# A nanobody against a bacterial HNH endonuclease

The target was a bacterial HNH endonuclease, or possibly one domain of it.

Target sequence: MAAWLYDKYPYIKSYLDKPKSLEELQRNVGKLEKGYEVHHIVEQTSAERDGYSREDIDAPDNLVRIPTLKHWEITGWYMAPRKDYSGLSPREYLRGKSWDVRRKVGLDALRKFEVLKP

Starting nanobody: QVQLVESGGGLVQAGGSLKVSCAASGRTPRFAQMAWFRQAPGKEREFVSGIIFDLITAYADSVKGRFTISRDNTKNTVSLQMDSLKPEDTAVYYCAAALRISFDFSPQEAYDYWGQGTQVTVSS

Structure prediction before any mutation:
Amino acid sequence: MAAWLYDKYPYIKSYLDKPKSLEELQRNVGKLEKGYEVHHIVEQTSAERDGYSREDIDAPDNLVRIPTLKHWEITGWYMAPRKDYSGLSPREYLRGKSWDVRRKVGLDALRKFEVLKP
Amino acid sequence: QVQLVESGGGLVQAGGSLKVSCAASGRTPRFAQMAWFRQAPGKEREFVSGIIFDLITAYADSVKGRFTISRDNTKNTVSLQMDSLKPEDTAVYYCAAALRISFDFSPQEAYDYWGQGTQVTVSS
């Protein structure tokens, strides 16, 4: 590994984690570790905009602990226009959608980015 | 629909300094990785510097200590401060961006979006 990456090793290491089960990702939420952060399965920005309560958005069953750089990549994915959403971003596609649809999209994103096991 | 636009190129004397910038136009995602490449006449496009989010930076050996990449994630803007310029730095400088991280910054295929380039000319 190039010397210029040395100081950021925990972020690189966690990025290379093998995918984990949902149960494991959720169990880890209380563990503070450099290179990881808490992530919302149902993406909070669009859900809050559509009137879901903070209590539901922040409930334990909606939280996982994932690698920091994966969290940031998935956030960018939510913002990018996509062909499979007819030119809408995933965040735009989710306007007015149910919690279950939002949760499916969130879990699919975690699989796409190799955080959650298939 | 996403377009990267470079600015700040120009003519400068050897030993001088220049700053090139790149901004995304249109509906822009948060890019995971951005980079500068350059291409001199008759040469292949080569990696200059890259940045993953605002966290991890990389430089080609030929520019280390002279060039500094920086990024404002809130505006999706990347800049390259070029100091102690040499005639061999003369090239068209291209901005590139990707939605996914590649820890090997140098493959051009890692980048989803490219700018049109800005000319930097360093006279002796």

The site was largely helical. Target residues Y11, I12, Y15, L69 and W72 offered a nonpolar surface beside the acidic E73, while A80, P81 and R82 lay in a loop. Numbering is sequential along each chain and follows no antibody convention. All structures were computed, and every change in binding was predicted rather than measured.

At the start, the binder's F53, L55 and I56 in CDR2, with I101 and F103 in CDR3, covered the nonpolar surface. Its R27 and R100 formed salt bridges with target E92 and E73, respectively. Each design was made from the best so far, the incumbent, and compared with it.

## 1. F53M, R100F and F103Y

Together, F53M, R100F and F103Y were strongly disfavored by the calculation. Binder F100 lay against target E73, W77 and F113 but could not form arginine's salt bridge. M53 exchanged target E73 for Y11, Y103 lost target I12 and Y15, and the nanobody shifted. Lost charge pairing and lost packing may both have contributed.

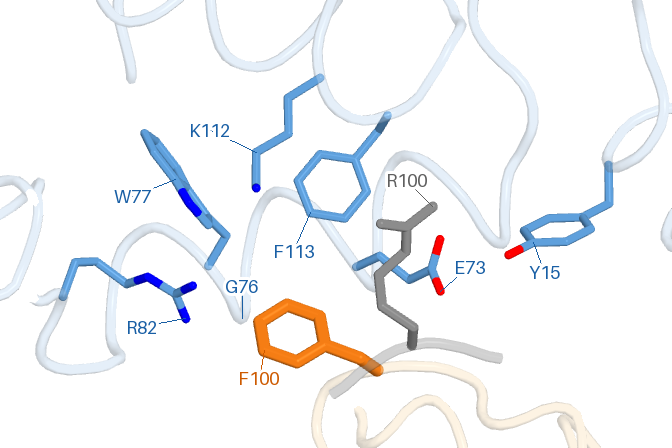
R100F near target E73, W77 and F113, with the old side chain gray, the new one orange and target residues blue. In every panel, a dashed line is a polar contact in that particular model; the description keeps to bonds found in a majority of the models.

## 2. I56F and L99V

The calculation disfavored I56F combined with L99V. The ring at binder position 56 kept target I12 and added K8, while the shorter V99 in CDR3 lost a faint contact with target A80. This design alone could not apportion the loss.

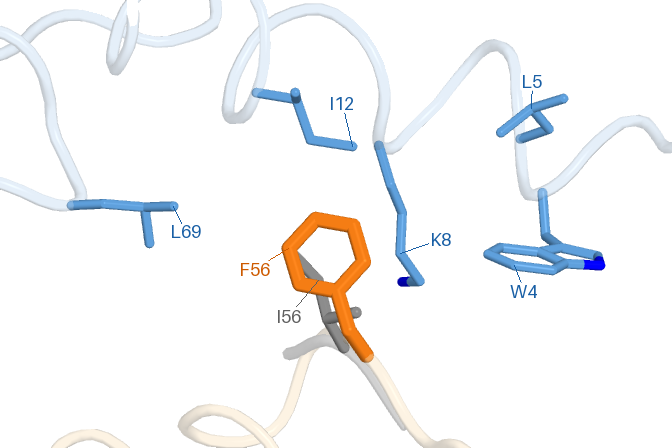
I56F among target W4, K8 and I12.

## 3. R27I, I56Y and A58L

The replacements R27I, I56Y and A58L were heavily disfavored. In CDR1, I27 gave up both target P81 and the salt bridge to E92. Binder Y56 met target W4 instead of I12, and position 58 made no lasting contact either way. The broken ion pair and displaced packing were both plausible causes.

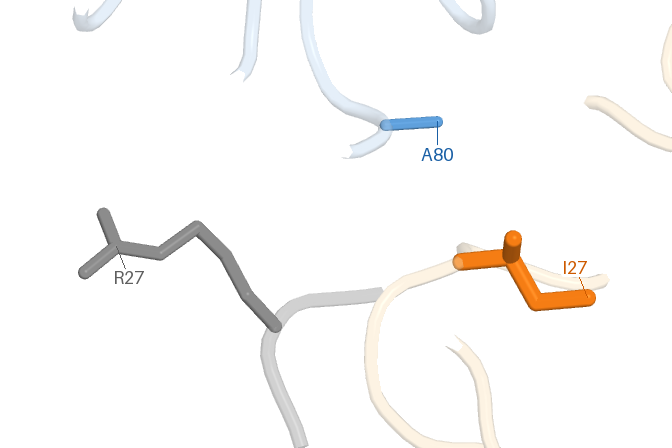
R27I near target A80, with the old binder laid onto the new pose.

## 4. R30G and D112Q

R30G with D112Q was favored by the calculation, and both were carried forward. In CDR1, R30 had grazed target W72, G76 and M79, whereas glycine grazed only G76. Binder position 112, in CDR3, engaged the target in neither form. Removing a bulky, charged side chain with little to hold may have helped, but the contacts offered no clear explanation.

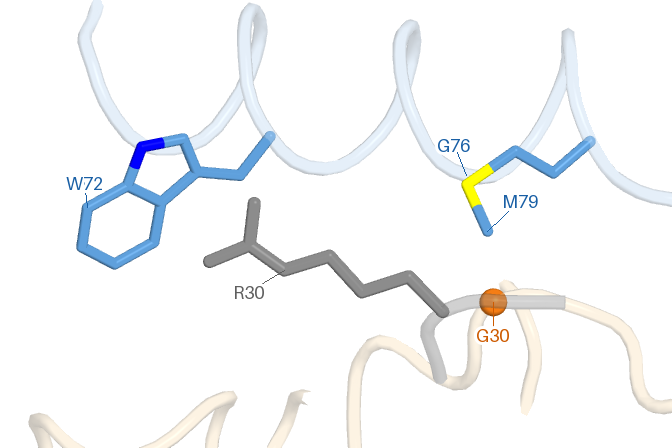
R30G beside target W72, G76 and M79.

## 5. F53L and D54N

The CDR2 pair F53L and D54N was disfavored. Leucine retained target L69 and W72 but no longer reached E73, and N54 lost a light touch on target W72. Binder L55 traded packing against target K8 for a backbone hydrogen bond. Leucine may have filled the space less well than the ring, although its effect was not isolated.

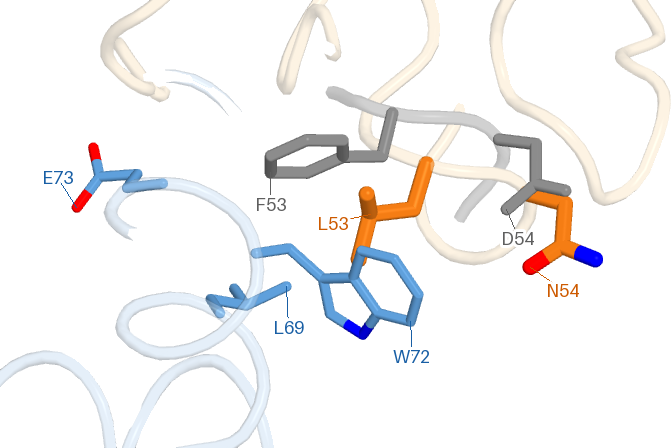
F53L and D54N with target L69, W72 and E73.

## 6. R100T

On its own, R100T was disfavored by the calculation. The CDR3 arginine had rested against target E73 and F113 and paired with the glutamate's charge; the short, neutral threonine merely brushed E73. The position therefore appeared to reward reach and positive charge.

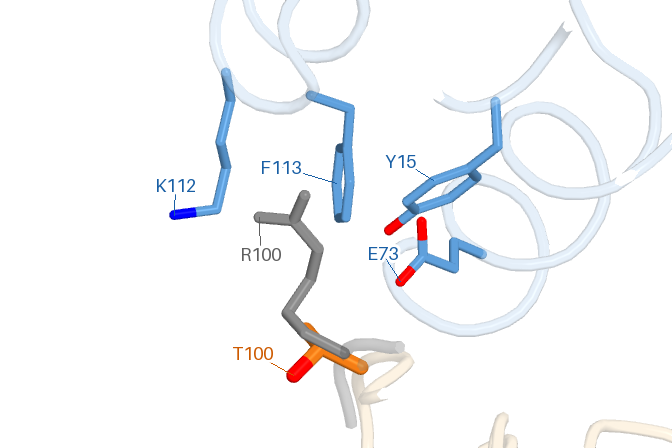
R100T near target Y15, E73 and F113.

## 7. I56F

The calculation was indifferent to I56F alone, and the incumbent stayed. The ring again added target K8 to I12. Binder L55 exchanged its packing on K8 for a backbone hydrogen bond, and L99 settled against target A80. This tolerance suggested L99V as the liability in design 2, though the background had since changed.

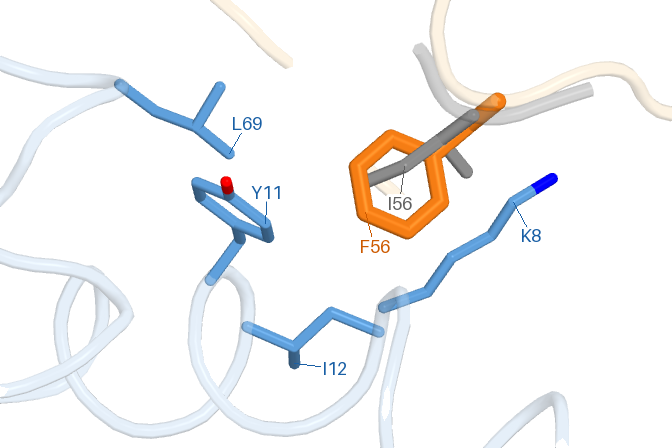
I56F among target K8, Y11, I12 and L69.

## 8. I101V

The single replacement I101V was favored and joined the incumbent. One carbon smaller, valine relinquished target L69 but preserved the packing on Y15 and E73 and the backbone hydrogen bond to E73. Since it gained no contact, an easier fit of CDR3 against the helices was only a possible explanation.

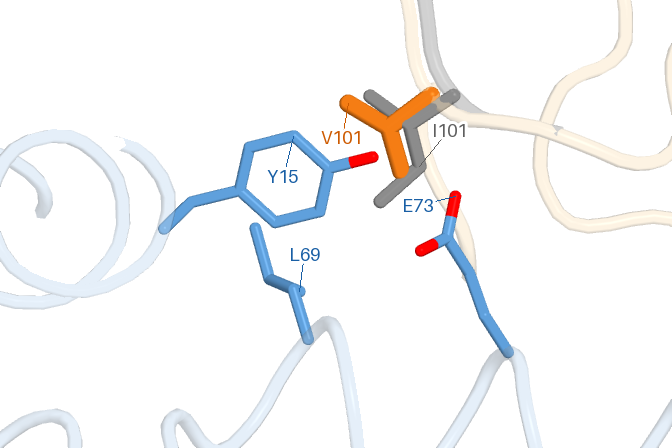
I101V beside target Y15, L69 and E73.

## 9. S102N

S102N left the prediction essentially unchanged and was not retained. Neither small polar residue held a contact with the target, consistent with a CDR3 position that contributed little directly.

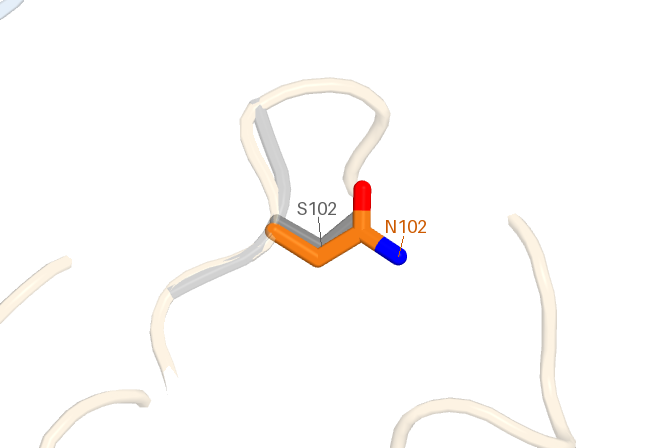
S102N, with no target residue close enough to be drawn.

## 10. R27Q and I56L

Pairing R27Q with I56L was disfavored by the calculation. Glutamine still lay against target P81 but lacked the charge for a salt bridge to E92. Binder L56 kept target K8 and I12 and added W4. With that packing preserved, the missing ion pair was the likelier cause.

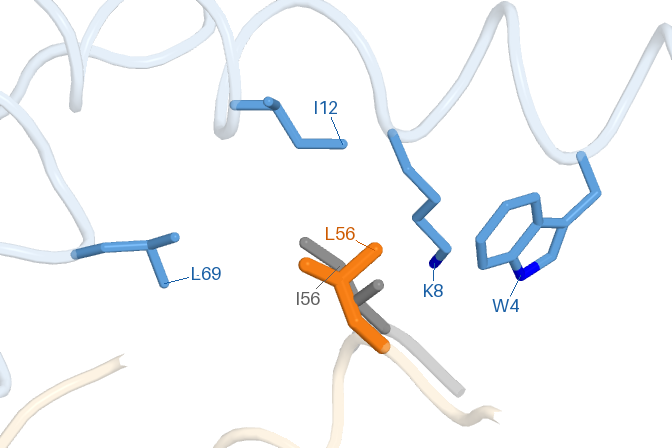
I56L among target W4, K8 and I12.

## 11. G30N, F53L and F103Y

The calculation strongly disfavored G30N, F53L and F103Y together. No reliable placement of the nanobody emerged, so new contacts could not be read. In the incumbent, G30 had only skimmed target G76, whereas F53 had covered target L69, W72 and E73, and F103 target I12, Y15 and L69. Altering both phenylalanines may have undermined the nonpolar core.

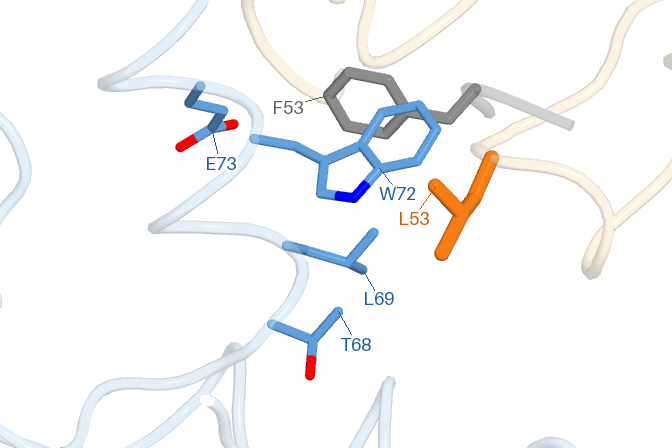
F53L near target L69, W72 and E73.

## 12. I56L and V101G

I56L with V101G was also strongly disfavored, and the binding geometry became uncertain. Binder I56 had rested on target K8 and I12, and V101 on target Y15 and E73. Because L56 had allowed a defined complex in design 10, suspicion fell on glycine, which removes the side chain and can loosen a loop.

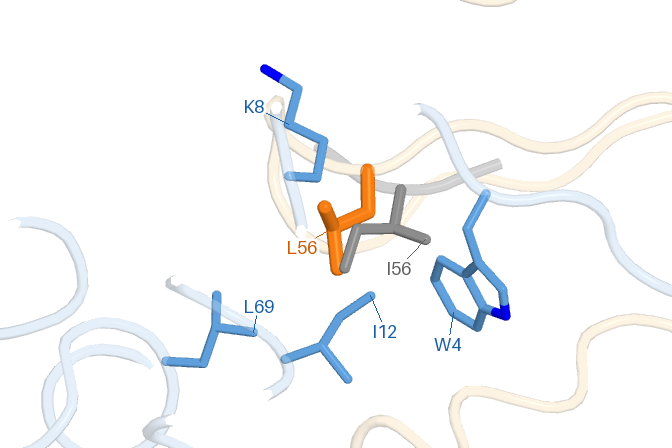
I56L with target W4, K8, I12 and L69.

## 13. R27Y, L99A and V101I

The design carrying R27Y, L99A and V101I was disfavored by a wide margin. Y27 lost target P81 and E92, A99 lost slight contacts with target E73 and R82, and I101 lacked the backbone hydrogen bond to E73. Although binder P29 gained target G76, the unchanged R100 lost its hold on target E73 and Y15. The disappearance of both salt bridges probably mattered, but no single replacement could be blamed.

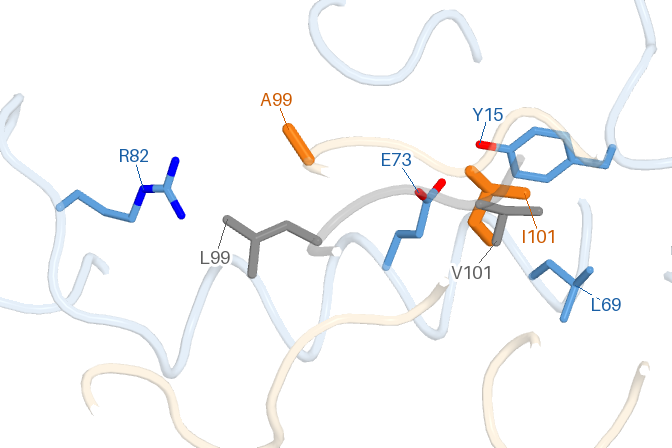
V101I and L99A near target Y15, L69, E73 and R82.

## 14. P29A, S102N and Q108E

The calculation favored P29A, S102N and Q108E, and all three entered the incumbent. In CDR1, proline's packing on target A80 gave way to alanine's glancing contacts with A80 and R82. Binder positions 102 and 108 remained without lasting contacts, and I56 lost target K8. These contacts did not explain the gain; altered loop flexibility or overall charge may have contributed.

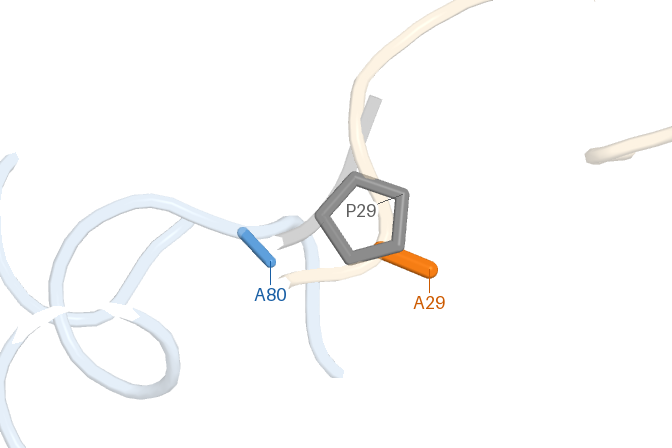
P29A beside target A80.

## 15. I56W and L99F

Introducing I56W and L99F was heavily disfavored. Binder W56 left target W4 and spread across K8, Y11, I12 and L69, while F99 lay against target A80 and R82. Meanwhile binder L55 lost its packing on target K8 and Y11, suggesting that the large indole had crowded out its neighbor.

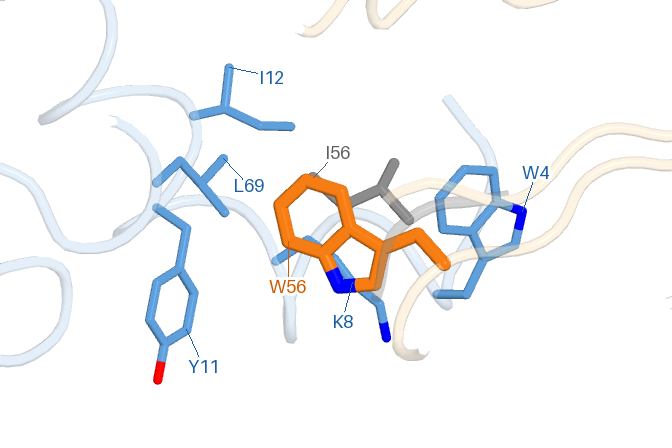
I56W among target W4, K8, Y11, I12 and L69.

## 16. L99N, V101A and F103N

The CDR3 replacements L99N, V101A and F103N were strongly disfavored by the calculation, which yielded no dependable arrangement of the complex. Binder L99 had been peripheral, but V101 and F103 had together covered target I12, Y15, L69 and E73. Smaller or polar side chains presumably offered too little nonpolar surface in their place.

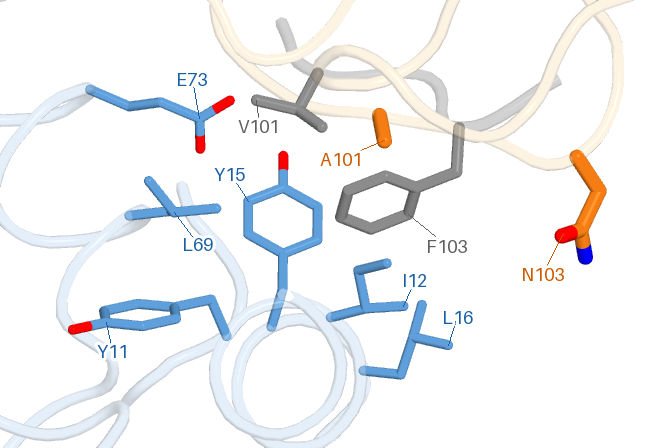
V101A and F103N near target I12, Y15, L69 and E73.

## The final design and what the target wants

The best overall was design 14, strongly favored over the start in predicted binding. It carried P29A, R30G, I101V, S102N, Q108E and D112Q, and its interface was modelled with confidence.

Final sequence: QVQLVESGGGLVQAGGSLKVSCAASGRTAGFAQMAWFRQAPGKEREFVSGIIFDLITAYADSVKGRFTISRDNTKNTVSLQMDSLKPEDTAVYYCAAALRVNFDFSPEEAYQYWGQGTQVTVSS

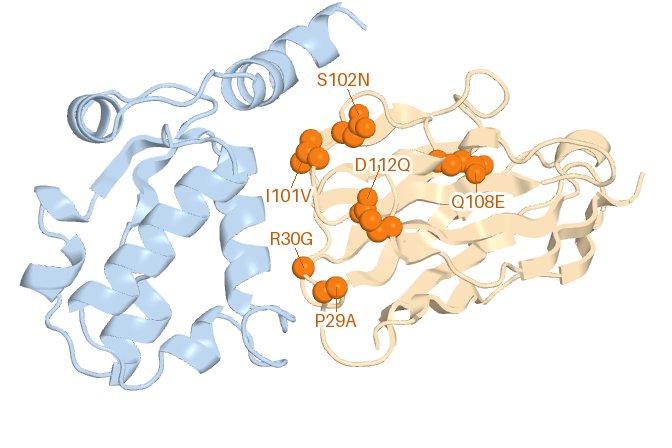
The final complex, with the target pale blue, the binder pale orange and side chains that differ from the start as orange spheres.

The predictions favor a nonpolar core supported by salt bridges. On the binder, that means arginine at 27 for target E92 and at 100 for target E73 and Y15, even with the like-charged target K70 nearby. It also means phenylalanine at 53 for target L69 and W72, and at 103 for target I12, Y15 and L69, although binder positions 27, 53 and 103 were changed only in combinations.

Aliphatic residues complete the modelled interface. Binder L55, never replaced, lies against target K8, Y11 and W72. Isoleucine suffices at binder position 56, where phenylalanine is tolerated, and valine is preferred to isoleucine at 101, with its backbone hydrogen bond to target E73.

The predictions argue against designs that neutralize either arginine, make position 103 more polar, shrink 101 below valine, or put large rings at both 56 and 99. Improvement came from a small trim within the core and from changes at its margins, with the main contacts left in place.